# Side-chain swaps in a minibinder against nicotinamide-nucleotide adenylyltransferase

Target, nicotinamide-nucleotide adenylyltransferase: MIALFIGRFQPFHKGHLEVVKRFSGEFDKIIIGIGSSQYSNTRENPFTADERKEMIERSLRGEGIDNFEIYFIPDIHDYSRWVEHVRSIVPRFDVVLARNPITLKLFKEKGFKVIRVPLFHGKNCKGRLIRKAMVSGGDWKSFLPKEVVRVIEEVKGVDRLRKLYME

Starting minibinder: SEEEDEKYLNKLFERLEKLYGKKVNLSREEYRRVFEQFMLEYGDDDESPDYDEEDLKELEEKFRKFLIENGLLKQ

Here is the predicted structure of the unmutated complex.
């Protein structure tokens, strides 16, 4: 059984890591789809797809998780074709792991098994709130795997995001 | 649950329809498709139904920008 886990991962946070940790033993492989992969350097998508991939890879390998593959899924702005778009990019999968209700709806309508994943690290472990904390100087590090913090520091991601809010 | 997700989506849709529905040249069905497109692409994958008024205002502004980017609303 192969799972597909789709998200923007802006950035990859402890809630996302917990999903992979909890499900990696239940599937032969977890395919991770990085959505909105063509976007970077915006308030909502500050990190490139390659930066997001590095955050994920370093975090998973640091946990001893090897049974994953990562693919980039650019937006096509047409949700009626989106499931087939995903299927044209990623290898065969059997189950979709997601929380976005539109993602769940679209895959379920196409006959896939879907699992609605829980919020493992509470309601404050959210990409939007983490990005707001980076801008404001709040506590953003505590919600992120150590390797994600390192990548953000290496690319000067906090400064990048603050500049985007000054524009 | 699936029922909670649907109620959440409908509540958000009605809020955004109230703000921008009359400003776009779309049927309600077309507007719903645009909204679902927005939630698919711009919605964070870790959002929950527990939102405050500040969160809703941010969602409204993101949706406005989405409409502008897609040529459905003028600045």
């Amino acid at each position: 059984m192969i799972a597909l886990f789709i998200g923007r991962f802006q950035p990859f946070h402890k809630g996302h890591l917990e999903v992979v940790k909890r499900f990696s033993g239940e599937f032969d492989k977890i395919i991770i789809g990085i959505g909105s992969s063509q976007y970077s350097n915006t308030r909502e998508n500050p990190f490139t797809a390659d930066e997001r991939k590095e955050m994920i890879e370093r975090s998973l390998r640091g946990e001893g998780i090897d049974n994953f593959e990562i693919y980039f899924i650019p937006d096509i702005h047409d949700y009626s074709r989106w499931v087939e778009h995903v299927r044209s990019i990623v290898p065969r999968f059997d189950v979709v792991l997601a929380r976005n209700p539109i993602t769940l709806k679209l895959f379920k309508e196409k006959g896939f098994k879907v699992i609605r994943v829980p919020l493992f690290h509470g309601k404050n472990c959210k990409g939007r709130l983490i990005r707001k904390a980076m801008v404001s100087g709040g506590d953003w590090k505590s919600f992120l795997p150590k390797e994600v913090v390192r990548v953000i520091e290496e690319v000067k991601g906090v400064d990048r995001l603050r500049k985007l809010y000054m524009e | 649950s699936e029922e909670e997700d649907e109620k959440y989506l409908n509540k958000l849709f009605e809020r955004l329809e109230k703000l921008y529905g009359k400003k776009v040249n779309l049927s309600r069905e077309e507007y719903r498709r645009v909204f679902e497109q927005f939630m698919l692409e711009y919605g964070d994958d870790d959002e929950s139904p527990d939102y405050d008024e500040e969160d809703l205002k941010e969602l409204e502004e993101k949706f406005r920008k989405f409409l502008i980017e897609n040529g459905l609303l003028k600045q």

All structures and all effects of sequence changes described here were computed predictions, not measurements.

## Trial 1: E2D and K62Y

Swapping in E2D and K62Y left the ranking about the same, so neither was kept. In the binder's first helix, D2 retained the salt bridge to target K108 and added target R116. In the third helix, Y62 still rested against target E44, while removing a positive charge near target R131.

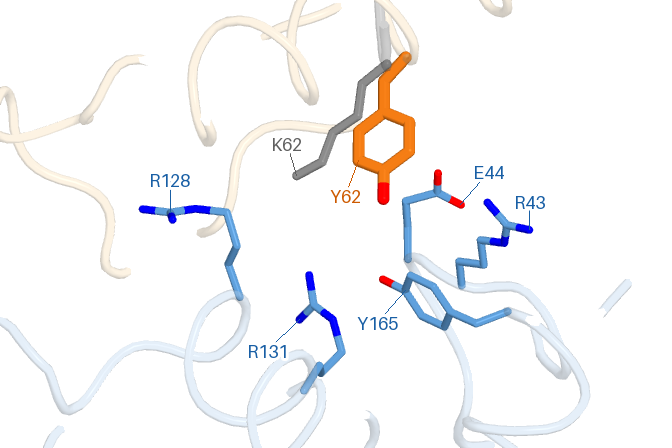
K62Y near target E44, R128 and R131, with the old side chain gray, the new one orange and target residues blue. In every panel, a dashed line is a polar contact in that particular model; only those that persist from model to model count as bonds in the text.

## Trial 2: L40Q and D44W

L40Q with D44W was predicted to weaken binding and was dropped. In the second helix, L40 had nestled against target Y79, W82, I102 and L106; polar glutamine lost Y79. In the following loop, W44 traded salt bridges with target R8 and R131 for packing on N100 and P101. Either loss could have mattered.

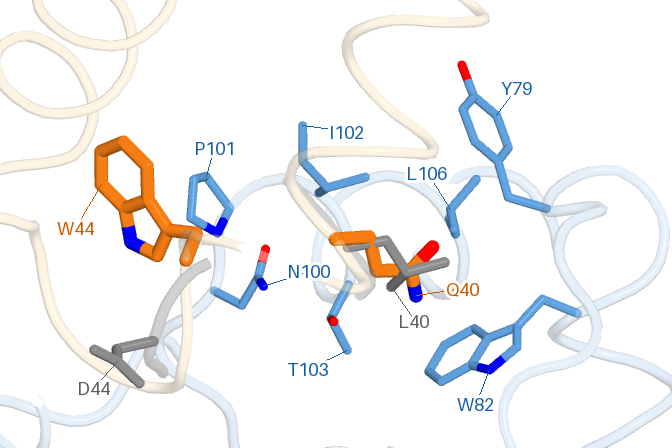
L40Q and D44W with target Y79, W82, N100, P101, I102 and L106.

## Trial 3: D44Q and D45T

The loop swaps D44Q and D45T ranked worse and were discarded. Q44 hydrogen-bonded to target R128 but lacked aspartate's salt bridges, while T45 lost contact with target G7 and H16. Binder D46 also let go of target H13. This basic region appeared to prefer an acidic loop.

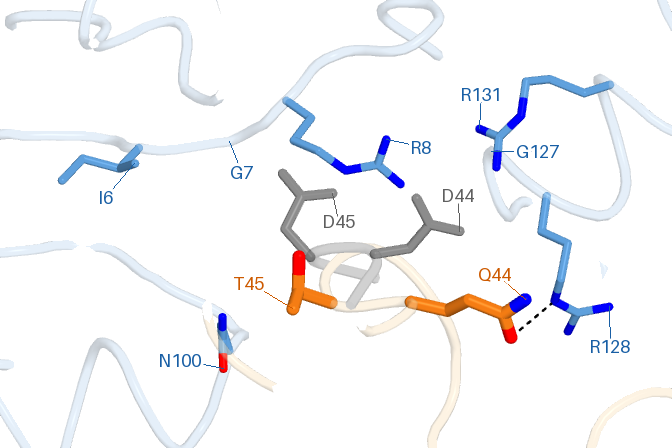
D44Q and D45T near target G7, R8, R128 and R131.

## Trial 4: L19E and L40F

Predicted affinity decreased with L19E and L40F, so both were rejected. Binder position 19 had no persistent target contact either way. F40 reached the same hydrophobic patch as leucine, but binder R33 and Q37 lost contacts along target H77 to Y79. The larger ring may have displaced its neighbours, or E19 may have disturbed the first helix.

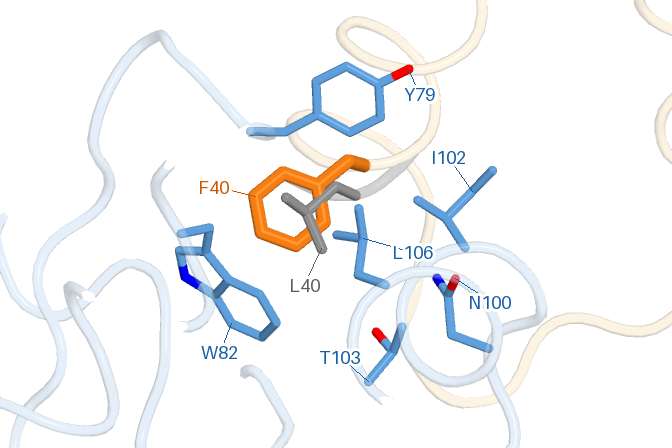
L40F against target Y79, W82, I102 and L106.

## Trial 5: L9D and E47P

Together, L9D and E47P were predicted to be harmful and were set aside. Charged D9 largely abandoned leucine's packing on target P101 and I102. In the loop, P47 lay against target R99 through P101 but lost E47's backbone hydrogen bond to R99 and salt bridge to R128. The two effects could not be separated.

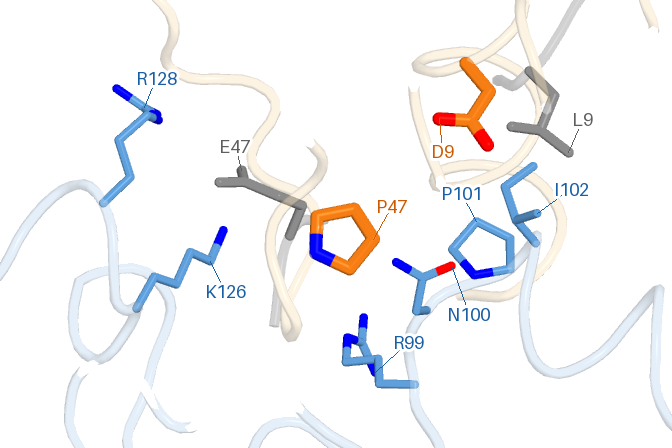
E47P and L9D near target R99, P101, I102 and R128.

## Trial 6: K62E and K65R

K62E with K65R was predicted to strengthen binding, and this became the working design. K62 had put a positive charge near target R131; E62 instead formed salt bridges with R131 and R128, despite lying near target E44. R65, also in the third helix, paired with that glutamate. Better charge matching was a plausible explanation, though neither swap was tested alone.

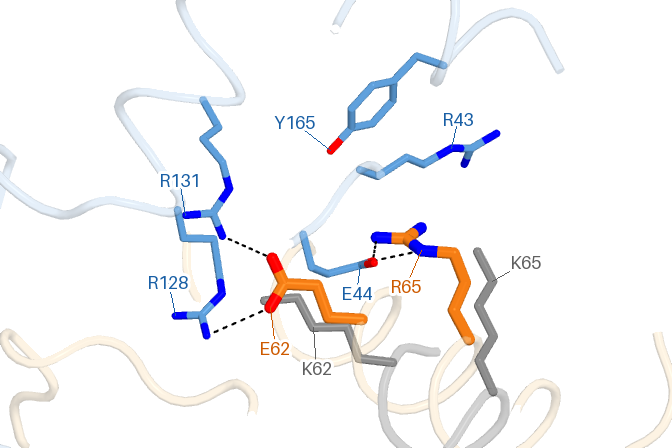
K62E and K65R among target R43, E44, R128 and R131.

## Trial 7: E2N

E2N was predicted to be harmless but brought no gain, so E2 stayed. Asparagine replaced the salt bridge to target K108 with a hydrogen bond and packing, suggesting that charge was dispensable here.

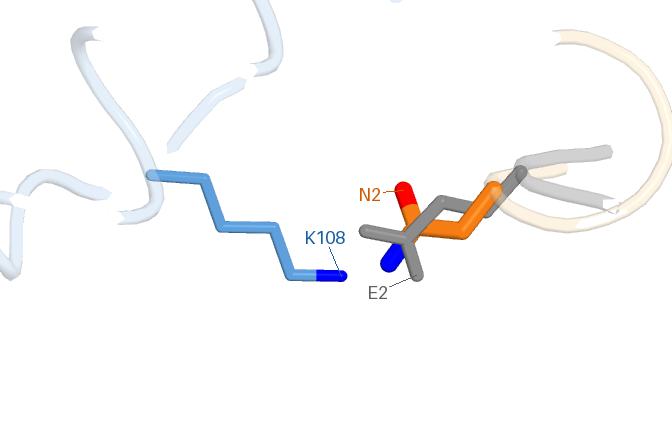
E2N beside target K108.

## Trial 8: L40M

The L40M variant was predicted to bind worse than the working design, which kept leucine. Methionine still touched target Y79, W82 and I102 but missed L106, and binder E36 and Q37 lost hydrogen bonds to Y79. Hydrophobicity alone seemed insufficient; leucine's branched shape probably fitted better.

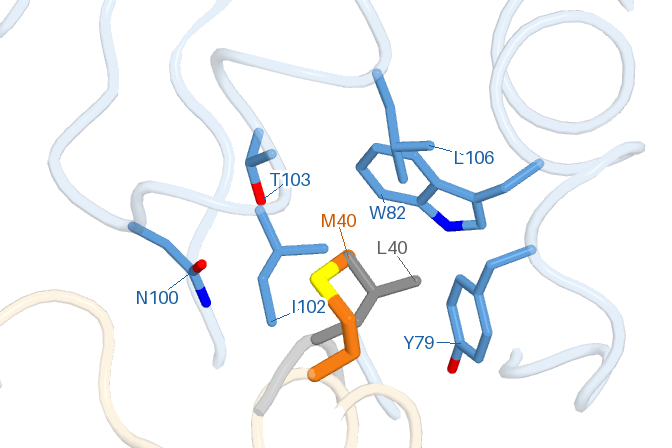
L40M with target Y79, W82, I102 and L106.

## Trial 9: E2D and P49A

E2D and P49A made little difference to predicted affinity and were not retained. D2 again added a salt bridge to target R116. The loop's P49 had only grazed target R99 and R116, so alanine had little contact to lose.

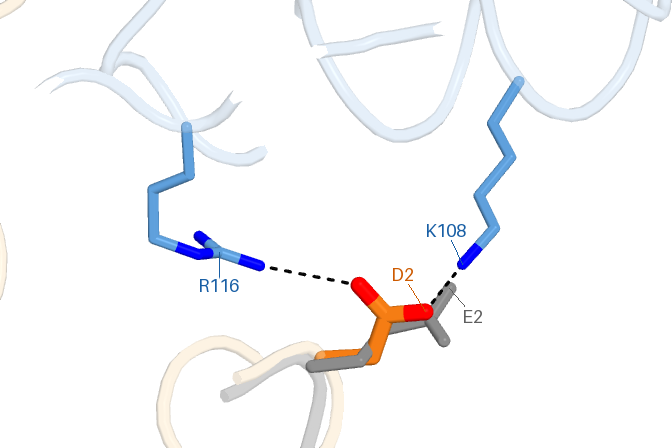
E2D between target K108 and R116.

## Trial 10: L40S

L40S ranked far worse and was rejected. Of leucine's partners on the target, small, polar serine kept only I102. Binder E36 also lost target Y79, and binder E47 its hydrogen bond to target R99. Leaving the hydrophobic patch uncovered probably unsettled the surrounding interface.

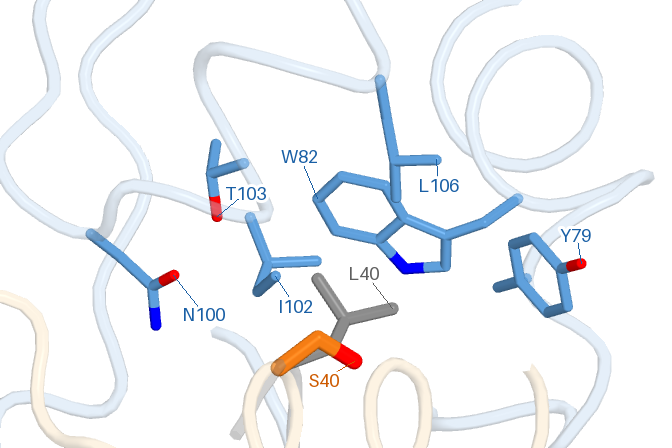
L40S facing target Y79, W82, I102 and L106.

## Trial 11: L59I and F66Y

With L59I and F66Y, the ranking hardly moved, and the working design stood. In the third helix, isoleucine packed against target R128 as leucine had. Y66 merely brushed target H77, where phenylalanine had made no lasting contact.

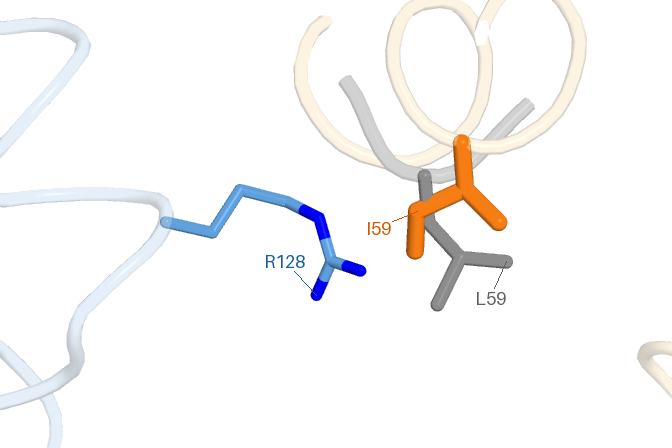
L59I beside target R128.

## Trial 12: Y51K

Y51K was predicted to be neutral and was not adopted. The loop tyrosine had only skimmed target K126 and R128. Lysine brought a like charge near both, perhaps tolerated because its flexible side chain could turn toward solvent.

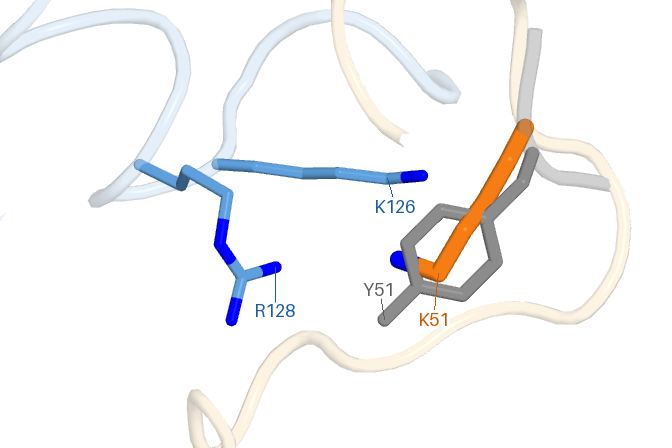
Y51K near target K126 and R128.

## Trial 13: E47F

Predicted affinity increased with E47F, which joined the working design. Phenylalanine gave up the salt bridge to target R128 but packed on target P101 and, unlike the earlier proline, preserved the backbone hydrogen bond to R99. Binder D44 switched from target R8 and R131 to R128, and binder D45 gained hydrogen bonds to the backbone of target R8 and F9. Both the ring's packing and the reseated loop may have contributed.

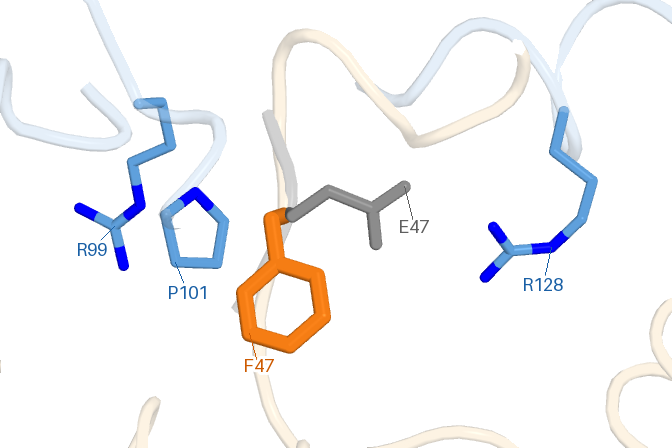
E47F with target R99, P101 and R128.

## Trial 14: D55E and E58D

The third-helix swaps D55E and E58D ranked level with the working design and were left out. E55 moved from target R128 and K132 to K126 and L129, while D58 kept the salt bridge to K132. This basic surface apparently accommodated either length of acidic side chain.

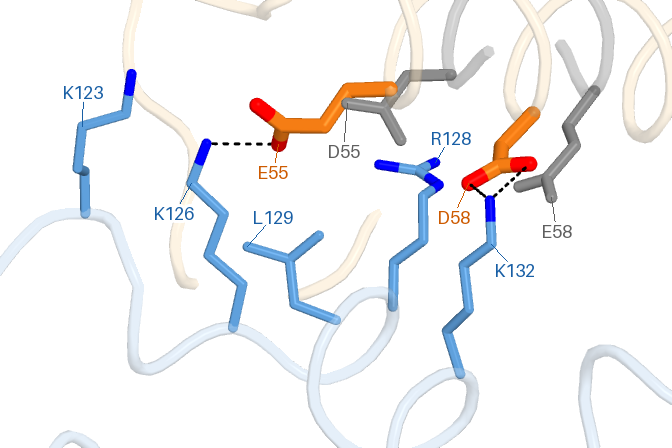
D55E and E58D near target K126, R128, L129 and K132.

## Trial 15: Y42Q

Y42Q was predicted to weaken binding, so tyrosine remained at the end of the second helix. Both residues made the same backbone hydrogen bond to target R8, and the contacts did not explain the decline.

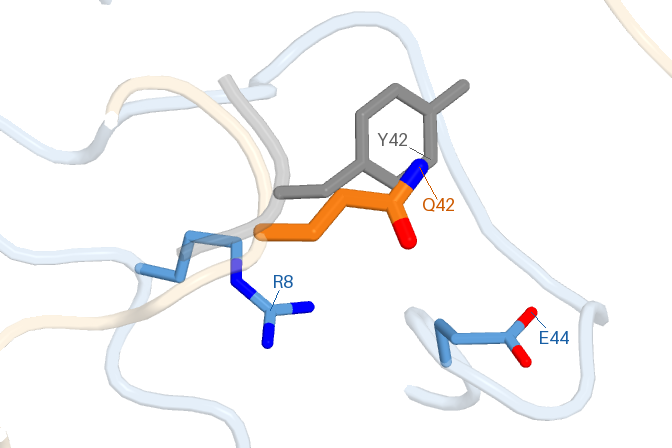
Y42Q near target R8 and E44.

## Trial 16: E2D and L9I

Combining E2D and L9I left predicted binding essentially unchanged, and neither was carried forward. D2 formed a salt bridge with target R116, which E2 had only grazed. I9 preserved leucine's packing on target P101.

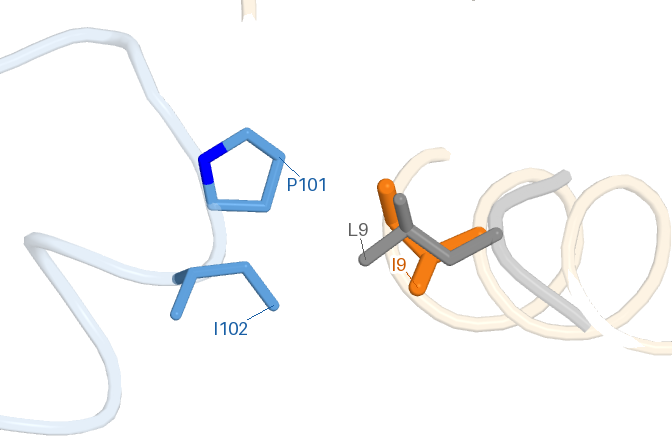
L9I beside target P101 and I102.

## The final design

The best design overall carried E47F, K62E and K65R, and ranked far better than the start.

Final minibinder: SEEEDEKYLNKLFERLEKLYGKKVNLSREEYRRVFEQFMLEYGDDDFSPDYDEEDLKELEEEFRRFLIENGLLKQ

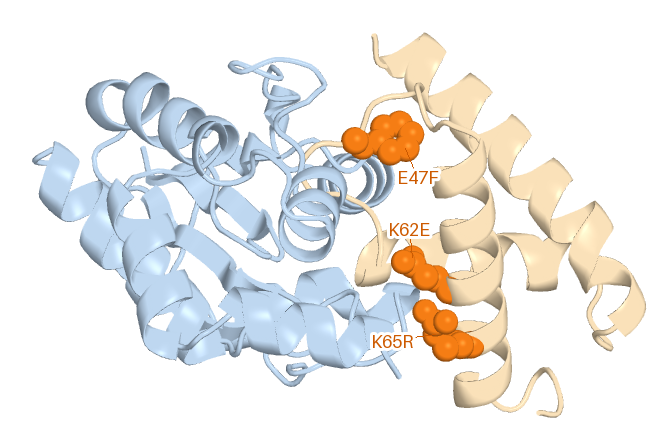
The final complex, with the target pale blue, the binder pale orange and side chains that differ from the start as orange spheres.

## What this target wants from a binder

The predictions favor leucine at binder position 40, against target W82, I102 and L106. Every design replacing it ranked worse, serine by a wide margin. Nearby binder E36, Q37 and E41 held target H77 to Y79 in the model, though they were never swapped. Tyrosine was preferred to glutamine at binder position 42.

In the binder's loop, the predictions favor aspartates at 44 to 46, facing target R8, H13, H16 and R128, and phenylalanine at 47, covering target P101 with the backbone bond to R99 intact.

Along the third helix, they favor acidic residues at 55 and 58, near target R128 and K132, and the E62 and R65 pair, with the arginine meeting target E44. Binder positions 2, 49, 51, 59 and 66 tolerated the swaps tried, as did position 9 with another branched hydrophobic residue.

The predictions argue most clearly against shrinking L40 or making it polar. Neutralizing binder D44 and D45, or introducing D9 and P47, also looked unfavorable, although that evidence came from paired swaps.